# Side-chain changes in a minibinder against a Parcubacteria PhoB

The starting design is a 79-residue minibinder that sets its third and fourth helices against the phosphate regulon response regulator PhoB from unclassified Parcubacteria. All structures and binding effects described here come from computation, and none is an experimental finding.

Target sequence: MKKILIAEDDTLLRTVLANQFALSGFEVITAQDGEEGVEKYFSEKPDAVVLDVMMPKKSGLEMMEEIRTMAPLAATPFVVLSNSNELEHVARAADSGVIAYLIKSDPQITAVVNLIKEHLSKPKPADS

Starting binder: QKYRRKLKKKFKELLKAREEDKIDDAEEKVKDIIRALKNSDDKEDKVILRILRAILRMVRNPGVKFVVINYIKFIIEYL

Predicted structure:
């Protein structure tokens, strides 16, 4: 059973995402801010992460950058959800190697689930 | 701006090439845009260049086609 970490401070969106991933066969771990997100990433060792950019205490971008700094060889896929198309936010996500940057106004929660399922169904890269 | 309109057109052509799985063409278009931007002093161009270098690393990988397309669409919408 694959494990997903969902870091999102909006309770309604967090619940919707959690339900969609659970229905798709994931064990779901939630975090409501970026500090909890970093903690749970290392304690729960999820197979994938979905995160919001704007969260209290620590932003999703800060969370992701801290995880990448602390575990630079981890191949864990990250998907970013954002209300904003600020170019610098997209560039920071790209620097960290996220597999997708999606606008929240795009209501494709099923697409996020399918994207992660498809990514995780592939053999792990052998090299490069 | 005339410069920005030309740049947006290049990204739209890149998007079409990648959507149509013309991978060699898409890779060349990414490289062409990078060459056009690499000497720019414009702050936004430098940010776009960072995203383009990520695109270049991914453009030939069919498994991340959606990621590449999503980044290109973000840039187009920004411009």
């Amino acid at each position: 059973m694959k494990k997903i970490l969902i870091a999102e401070d909006d309770t309604l969106l967090r619940t919707v995402l959690a339900n969609q991933f659970a229905l798709s066969g994931f064990e779901v771990i939630t975090a409501q801010d970026g500090e909890e997100g970093v903690e749970k990433y290392f304690s729960e060792k999820p197979d994938a992460v979905v995160l919001d950019v704007m969260m209290p205490k620590k932003s999703g971008l800060e969370m992701m950058e801290e995880i990448r700094t602390m575990a630079p060889l981890a191949a864990t896929p990250f998907v970013v959800l954002s209300n904003s198309n600020e170019l610098e936010h997209v560039a920071r996500a790209a620097d960290s190697g996220v597999i997708a940057y999606l606008i929240k106004s795009d209501p494709q929660i099923t697409a996020v689930v399918n994207l992660i399922k498809e990514h995780l169904s592939k053999p792990k890269p052998a090299d490069s | 701006q005339k410069y920005r309109r030309k740049l947006k057109k290049k990204f739209k052509e890149l998007l079409k090439a990648r959507e149509e799985d013309k991978i060699d063409d898409a890779e060349e278009k990414v490289k062409d845009i990078i060459r056009a931007l690499k000497n720019s002093d414009d702050k936004e161009d430098k940010v776009i260049l960072r995203i383009l270098r990520a695109i270049l690393r991914m453009v030939r990988n069919p498994g991340v086609k959606f990621v590449v397309i999503n980044y290109i669409k973000f840039i187009i919408e920004y411009l």

The binder's helix 3 lies along a target helix bearing L87, V90, A91 and A94, with binder R50 forming salt bridges to target E88 and D95. Helix 4 covers part of the same surface and extends to the target strand holding Y101 and I103. Each design below is compared with the parent sequence, the best found up to that point.

## I to R at position 48 and E to M at position 77

Predicted affinity is lower with these two changes. In the parent sequence, binder I48 rests against target L87, while binder E77 only grazes target N85. The model cannot place the new design reliably, but a charged arginine is plausibly a poor partner for leucine.

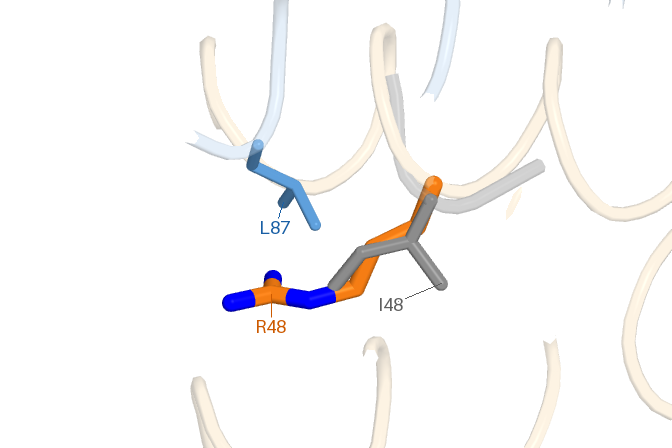
I to R at position 48 near target L87, with the old side chain gray, the new one orange and target residues blue. Each close-up shows one of several predicted models, with close polar atoms joined by dashes; the text counts only contacts that most of the models share.

## R to H at position 50 and I to V at position 51

Predicted affinity falls sharply. Binder R50 pairs with two target acids, and I51 sits among target L87, V90 and A91. No dependable pose emerges, although histidine, shorter and mostly uncharged, would struggle to keep both salt bridges. The effect of the valine cannot be separated out here.

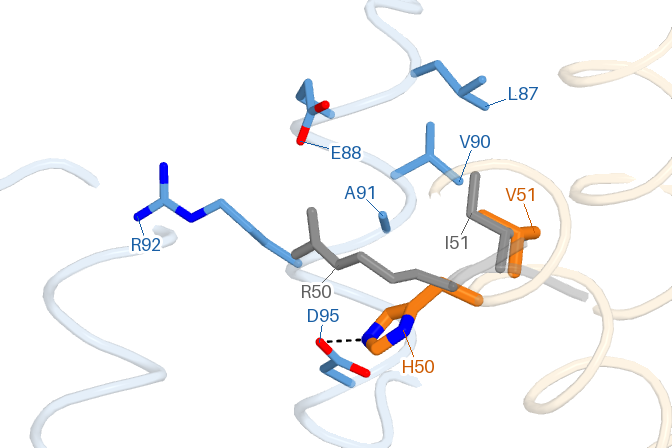
The changes at positions 50 and 51, with target L87, E88, V90, A91 and D95.

## V to E at position 67 and Y to D at position 71

This design is predicted to be severely damaging to binding. In helix 4, V67 touches target I99, and Y71 covers target V90 and A94 while hydrogen bonding to the A94 backbone. The new arrangement is uncertain, but burying two carboxylates against these nonpolar residues would probably be costly.

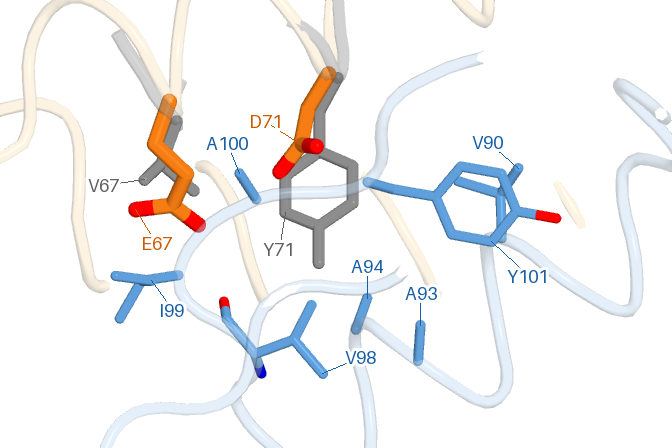
The changes at positions 67 and 71, laid onto the earlier pose, with target V90, A94 and I99.

## R to K at position 50 and F to W at position 74

The pair ranks lower. Binder F74 nestles among target N85, V90, Y101 and I103, where tryptophan may be too bulky. Lysine keeps the charge at position 50 but offers fewer hydrogen bonds than arginine. With no trustworthy pose, either could be responsible.

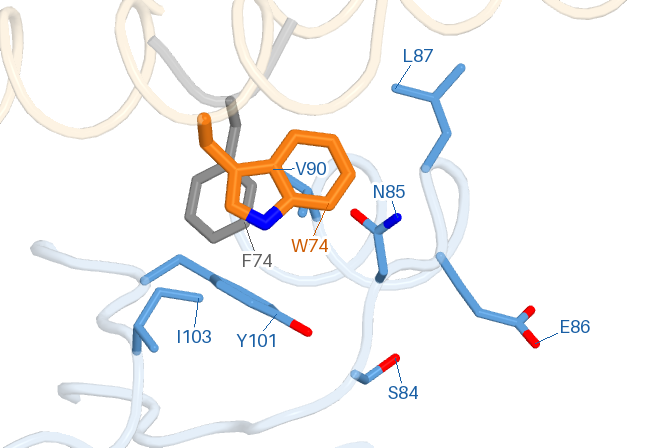
F to W at position 74, with target N85, V90, Y101 and I103.

## V to L at position 47 and F to W at position 66

These changes are predicted to be tolerated, leaving the ranking about level. Binder L47 keeps valine's contact with target L87 and adds E88 and A91, while W66 meets target L115 as phenylalanine does. Binder E44 also reaches L87, but R50 loses its salt bridge to E88. Gains and losses may cancel, and the parent sequence stays.

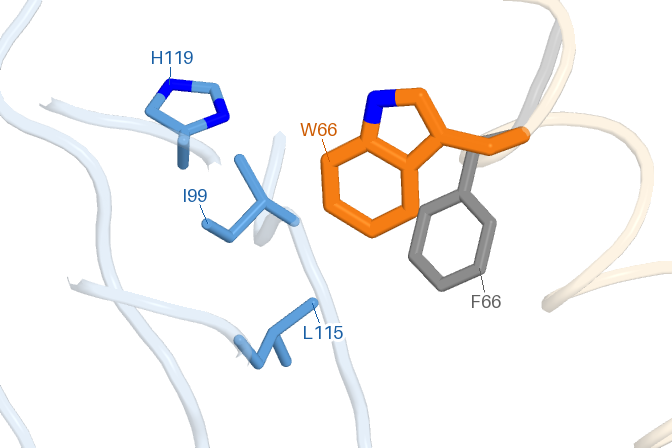
F to W at position 66 near target I99, L115 and H119, with the old binder laid onto the new pose.

## R to Y at position 50 and A to E at position 54

Predicted affinity is much lower. Tyrosine removes the positive charge that pairs with target E88 and D95, and glutamate replaces a small side chain facing target A94. The pose is unresolved, but an added acid near D95 would be expected to cause repulsion.

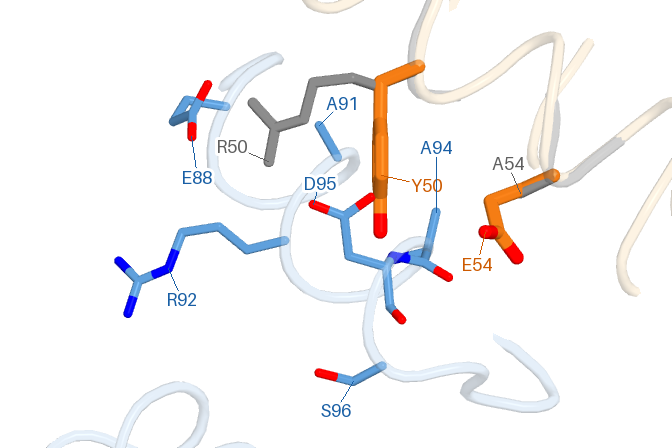
The changes at positions 50 and 54, laid onto the earlier pose, with target E88, A94 and D95.

## I to F at position 51 and F to L at position 74

The design ranks far lower and has no reliable placement. Both original side chains touch target V90, from different binder helices. The replacements remain hydrophobic, which suggests that shape matters here: a rigid ring at position 51 could crowd the target helix.

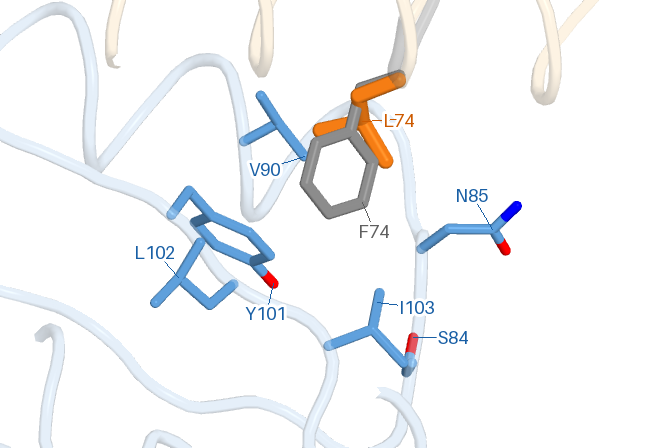
F to L at position 74, laid onto the earlier pose, with target N85, V90, Y101 and I103.

## Y to D at position 71 and F to V at position 74

Predicted affinity falls steeply. Two aromatic rings that cover target V90 and its neighbors give way to an acid and a short branched side chain. The model settles on no clear pose, and loss of nonpolar coverage is a likely cause.

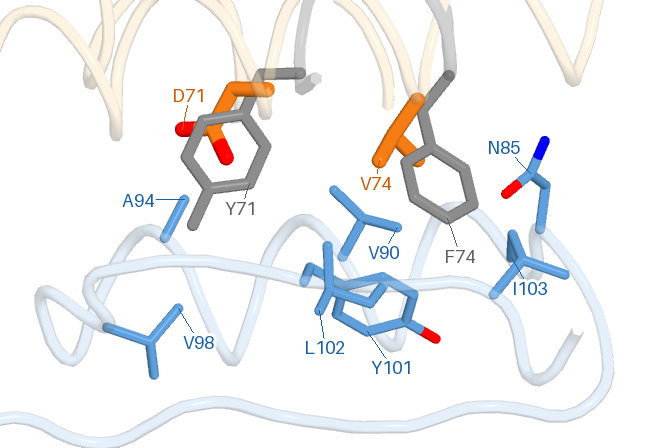
The changes at positions 71 and 74, with target V90, A94, Y101 and I103.

## I to V at position 51 and F to M at position 74

Predicted affinity is much higher, and this design becomes the parent sequence. Binder V51 still touches target L87, V90 and A91, and M74 retains N85, V90, Y101 and I103. Elsewhere, binder V47 gains target E88 and binder F66 gains Q108 and A111, while the I48–L87 and A54–A94 contacts and the R50–E88 salt bridge disappear.

The contacts alone do not explain so large a gain. A smaller valine and a flexible methionine may let the helices seat more comfortably. V51 also appears in the poorly ranked design with H50, so its company evidently matters.

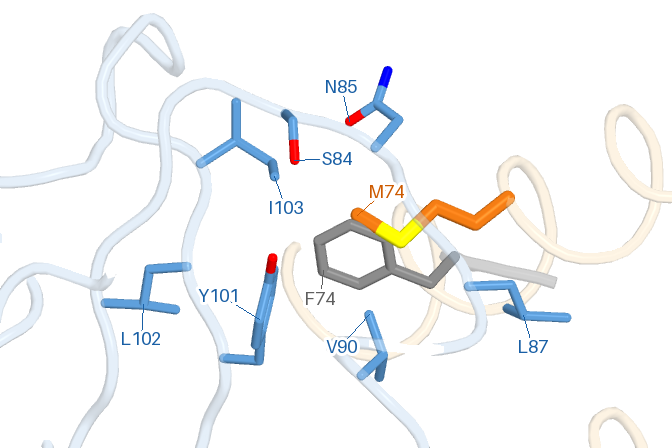
F to M at position 74, with target N85, L87, V90, Y101 and I103.

## V to S at position 67 and Y to I at position 71

The combination is predicted to be advantageous and is carried forward. In the current parent sequence, V67 touches target A100, whereas S67 meets L102 and hydrogen bonds to the backbone of I103. Binder I71 keeps tyrosine's contacts with target V90 and Y101 but gives up its hydrogen bond to the Y101 backbone.

Binder M58 now reaches target A100 and Y101, and binder V64 reaches L102. Binder F66 loses L102 and Q108, and V47 loses E88. The smaller side chains may allow a closer approach to the target strand, whose backbone offers serine a polar partner.

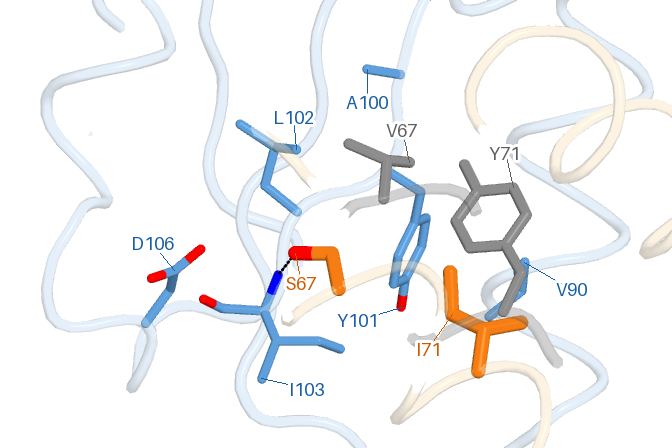
The changes at positions 67 and 71, with target V90, A100, Y101, L102 and I103.

## R to K at position 50 and M to T at position 74

Predicted affinity drops substantially. In this parent sequence, R50 again bridges target E88 and D95, but lysine holds only D95. Binder M74 lies along target N85, E86 and L87; threonine hydrogen bonds to N85 but loses E86. Binder N70 gains a backbone hydrogen bond with N85, while I71 loses target V90. The new polar bonds apparently cannot repay the lost packing and salt bridge.

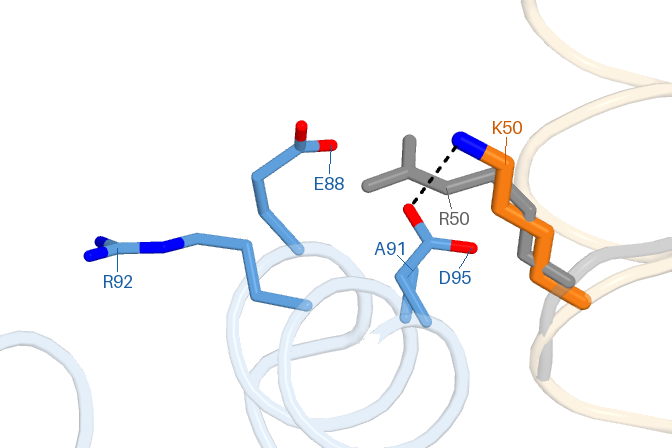
R to K at position 50, with target E88, A91, R92 and D95.

## M to H at position 58 and I to A at position 71

This design ranks much lower. Binder M58 covers target A100 and Y101, and I71 spans target V90 and Y101. No convincing pose is found, but a polar ring and a lone methyl group would probably leave Y101 poorly enclosed.

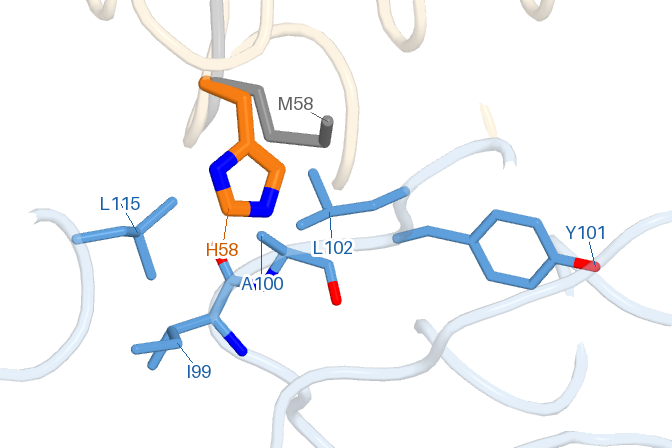
M to H at position 58, laid onto the earlier pose, with target A100, Y101 and L102.

## A to T at position 54 and V to N at position 64

Predicted affinity is lower. Binder A54 sits against target A94, while threonine merely brushes A94, V98 and Y101. In the loop before helix 4, V64 contacts target L102, while asparagine only skims L102 and L115. Both nonpolar contacts loosen, which may account for the decline.

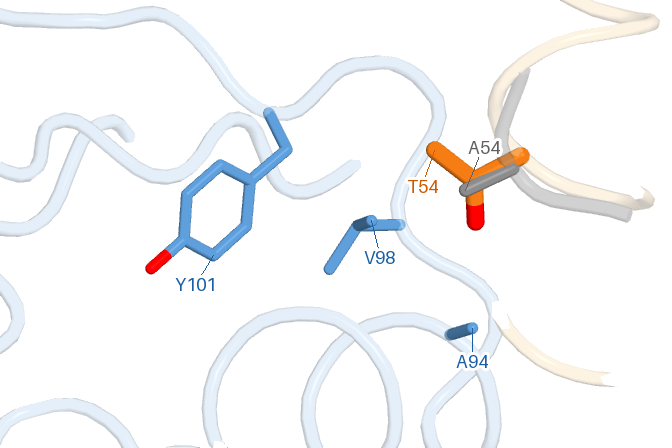
A to T at position 54, with target A94, V98 and Y101.

## R to H at position 50 and M to S at position 74

The changes are predicted to be strongly damaging. Histidine stays against target A91 and D95 but exchanges two salt bridges for a hydrogen bond to D95. Serine hydrogen bonds to target N85 and gives up methionine's packing along N85, E86 and L87. Binder N70 again gains a backbone hydrogen bond with N85, and again such bonds seem an inadequate substitute.

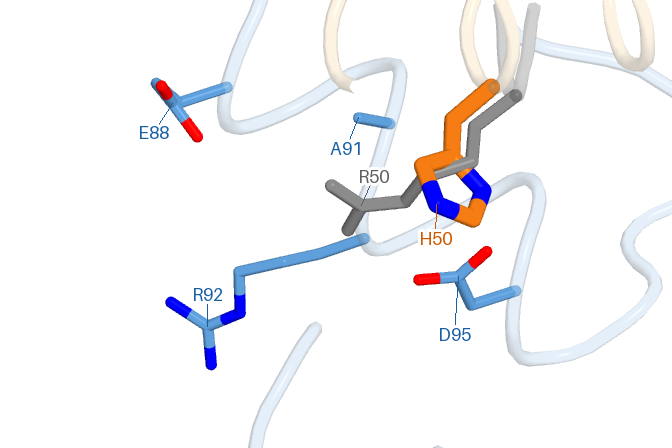
R to H at position 50, with target E88, A91, R92 and D95.

## A to F at position 54 and N to F at position 61

The design ranks lower. Binder F54 extends beyond target A94 to V90 and the stretch from V98 to Y101, while loop position 61 trades a marginal contact with target L115 for one with K122. Binder S67, N70 and M74 also gain contacts, but M58 loses target Y101 and F66 loses I103 and S105. The large ring may displace well-fitted neighbors, so broader contact need not mean a better fit.

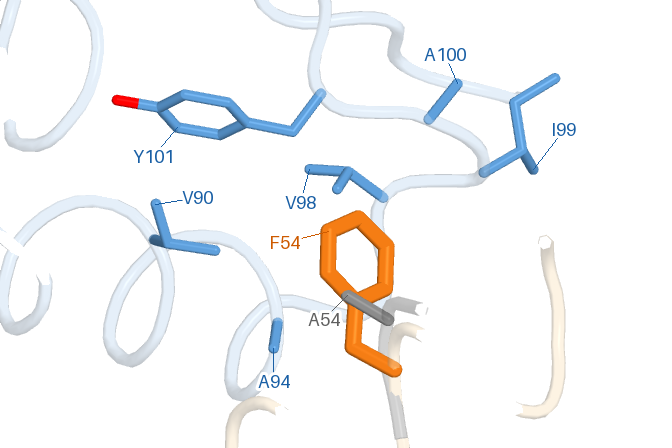
A to F at position 54, with target V90, A94 and V98 through Y101.

## G to I at position 63 and N to Q at position 70

Predicted affinity rises, making this the new parent sequence. Loop residue G63 scarcely reaches the target, whereas isoleucine lies against A111, N114 and L115 on a second target helix. The longer Q70 firms up asparagine's glancing contact with target I103. Binder V64 gains target L115, and S67 adds packing with I103. Both changes plausibly fill unused space, though their shares are unknown.

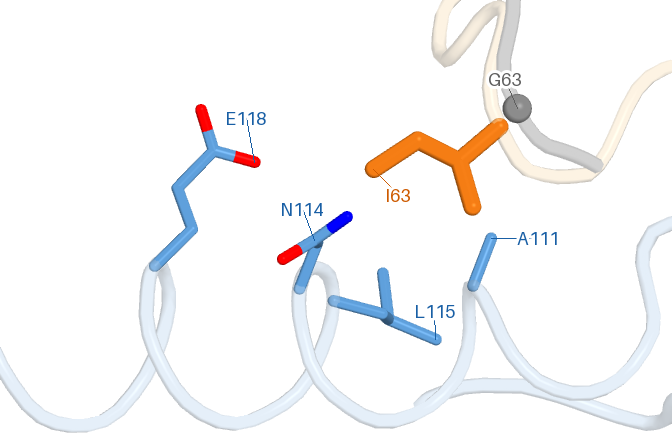
G to I at position 63, with target A111, N114, L115 and E118.

## V to I at position 47 and V to T at position 64

Predicted affinity is essentially unchanged, so the parent sequence is retained. Binder I47 keeps the contact with target L87, and T64 keeps L102 and L115. Threonine shares valine's branched shape, which may explain why it preserves packing that loosens in the design with asparagine.

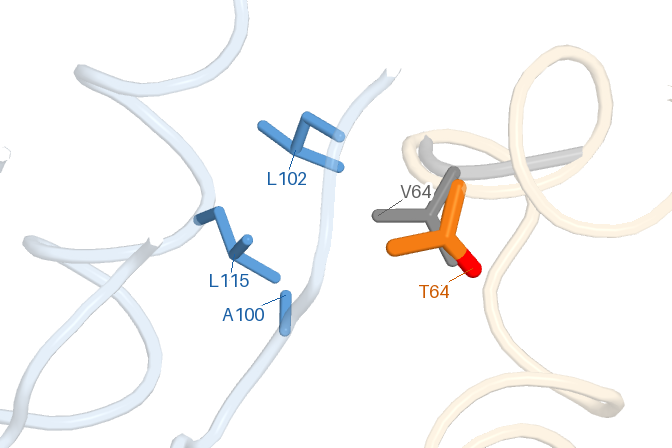
V to T at position 64, with target A100, L102 and L115.

## What this target asks of a binder

The best design carries V51, I63, S67, Q70, I71 and M74. It ranks far higher than the starting design, and its interface is predicted with confidence.

Best sequence: QKYRRKLKKKFKELLKAREEDKIDDAEEKVKDIIRALKNSDDKEDKVILRVLRAILRMVRNPIVKFSVIQIIKMIIEYL

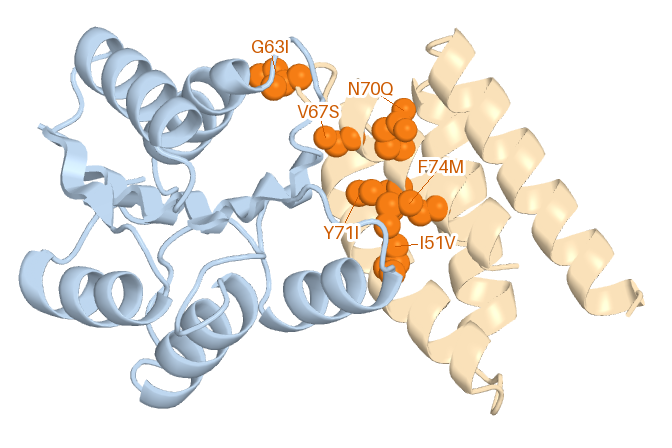
The whole final complex, with the target pale blue, the binder pale orange and side chains that differ from the start as orange spheres.

Along the target helix, the predictions favor arginine at binder position 50 for target E88 and D95, compact valine at 51 for L87, V90 and A91, and alanine at 54 for A94. Methionine at 74 follows target N85 to L87, with binder V47, I75 and Y78 also surrounding L87.

At the target strand, they favor nonpolar M58 and I71 around Y101, a small serine at 67 that bonds to the I103 backbone, and Q70 and F66 against I103. Branched side chains at loop positions 63 and 64 extend the interface to target L115. Positions 47 and 64 appear to tolerate conservative changes.

The predictions disfavor designs that replace R50, put acids at 54, 67 or 71, enlarge position 54, or leave a short side chain at 71 or 74. Because the changes come in pairs, these preferences are inferences about combinations, and no single substitution is established on its own.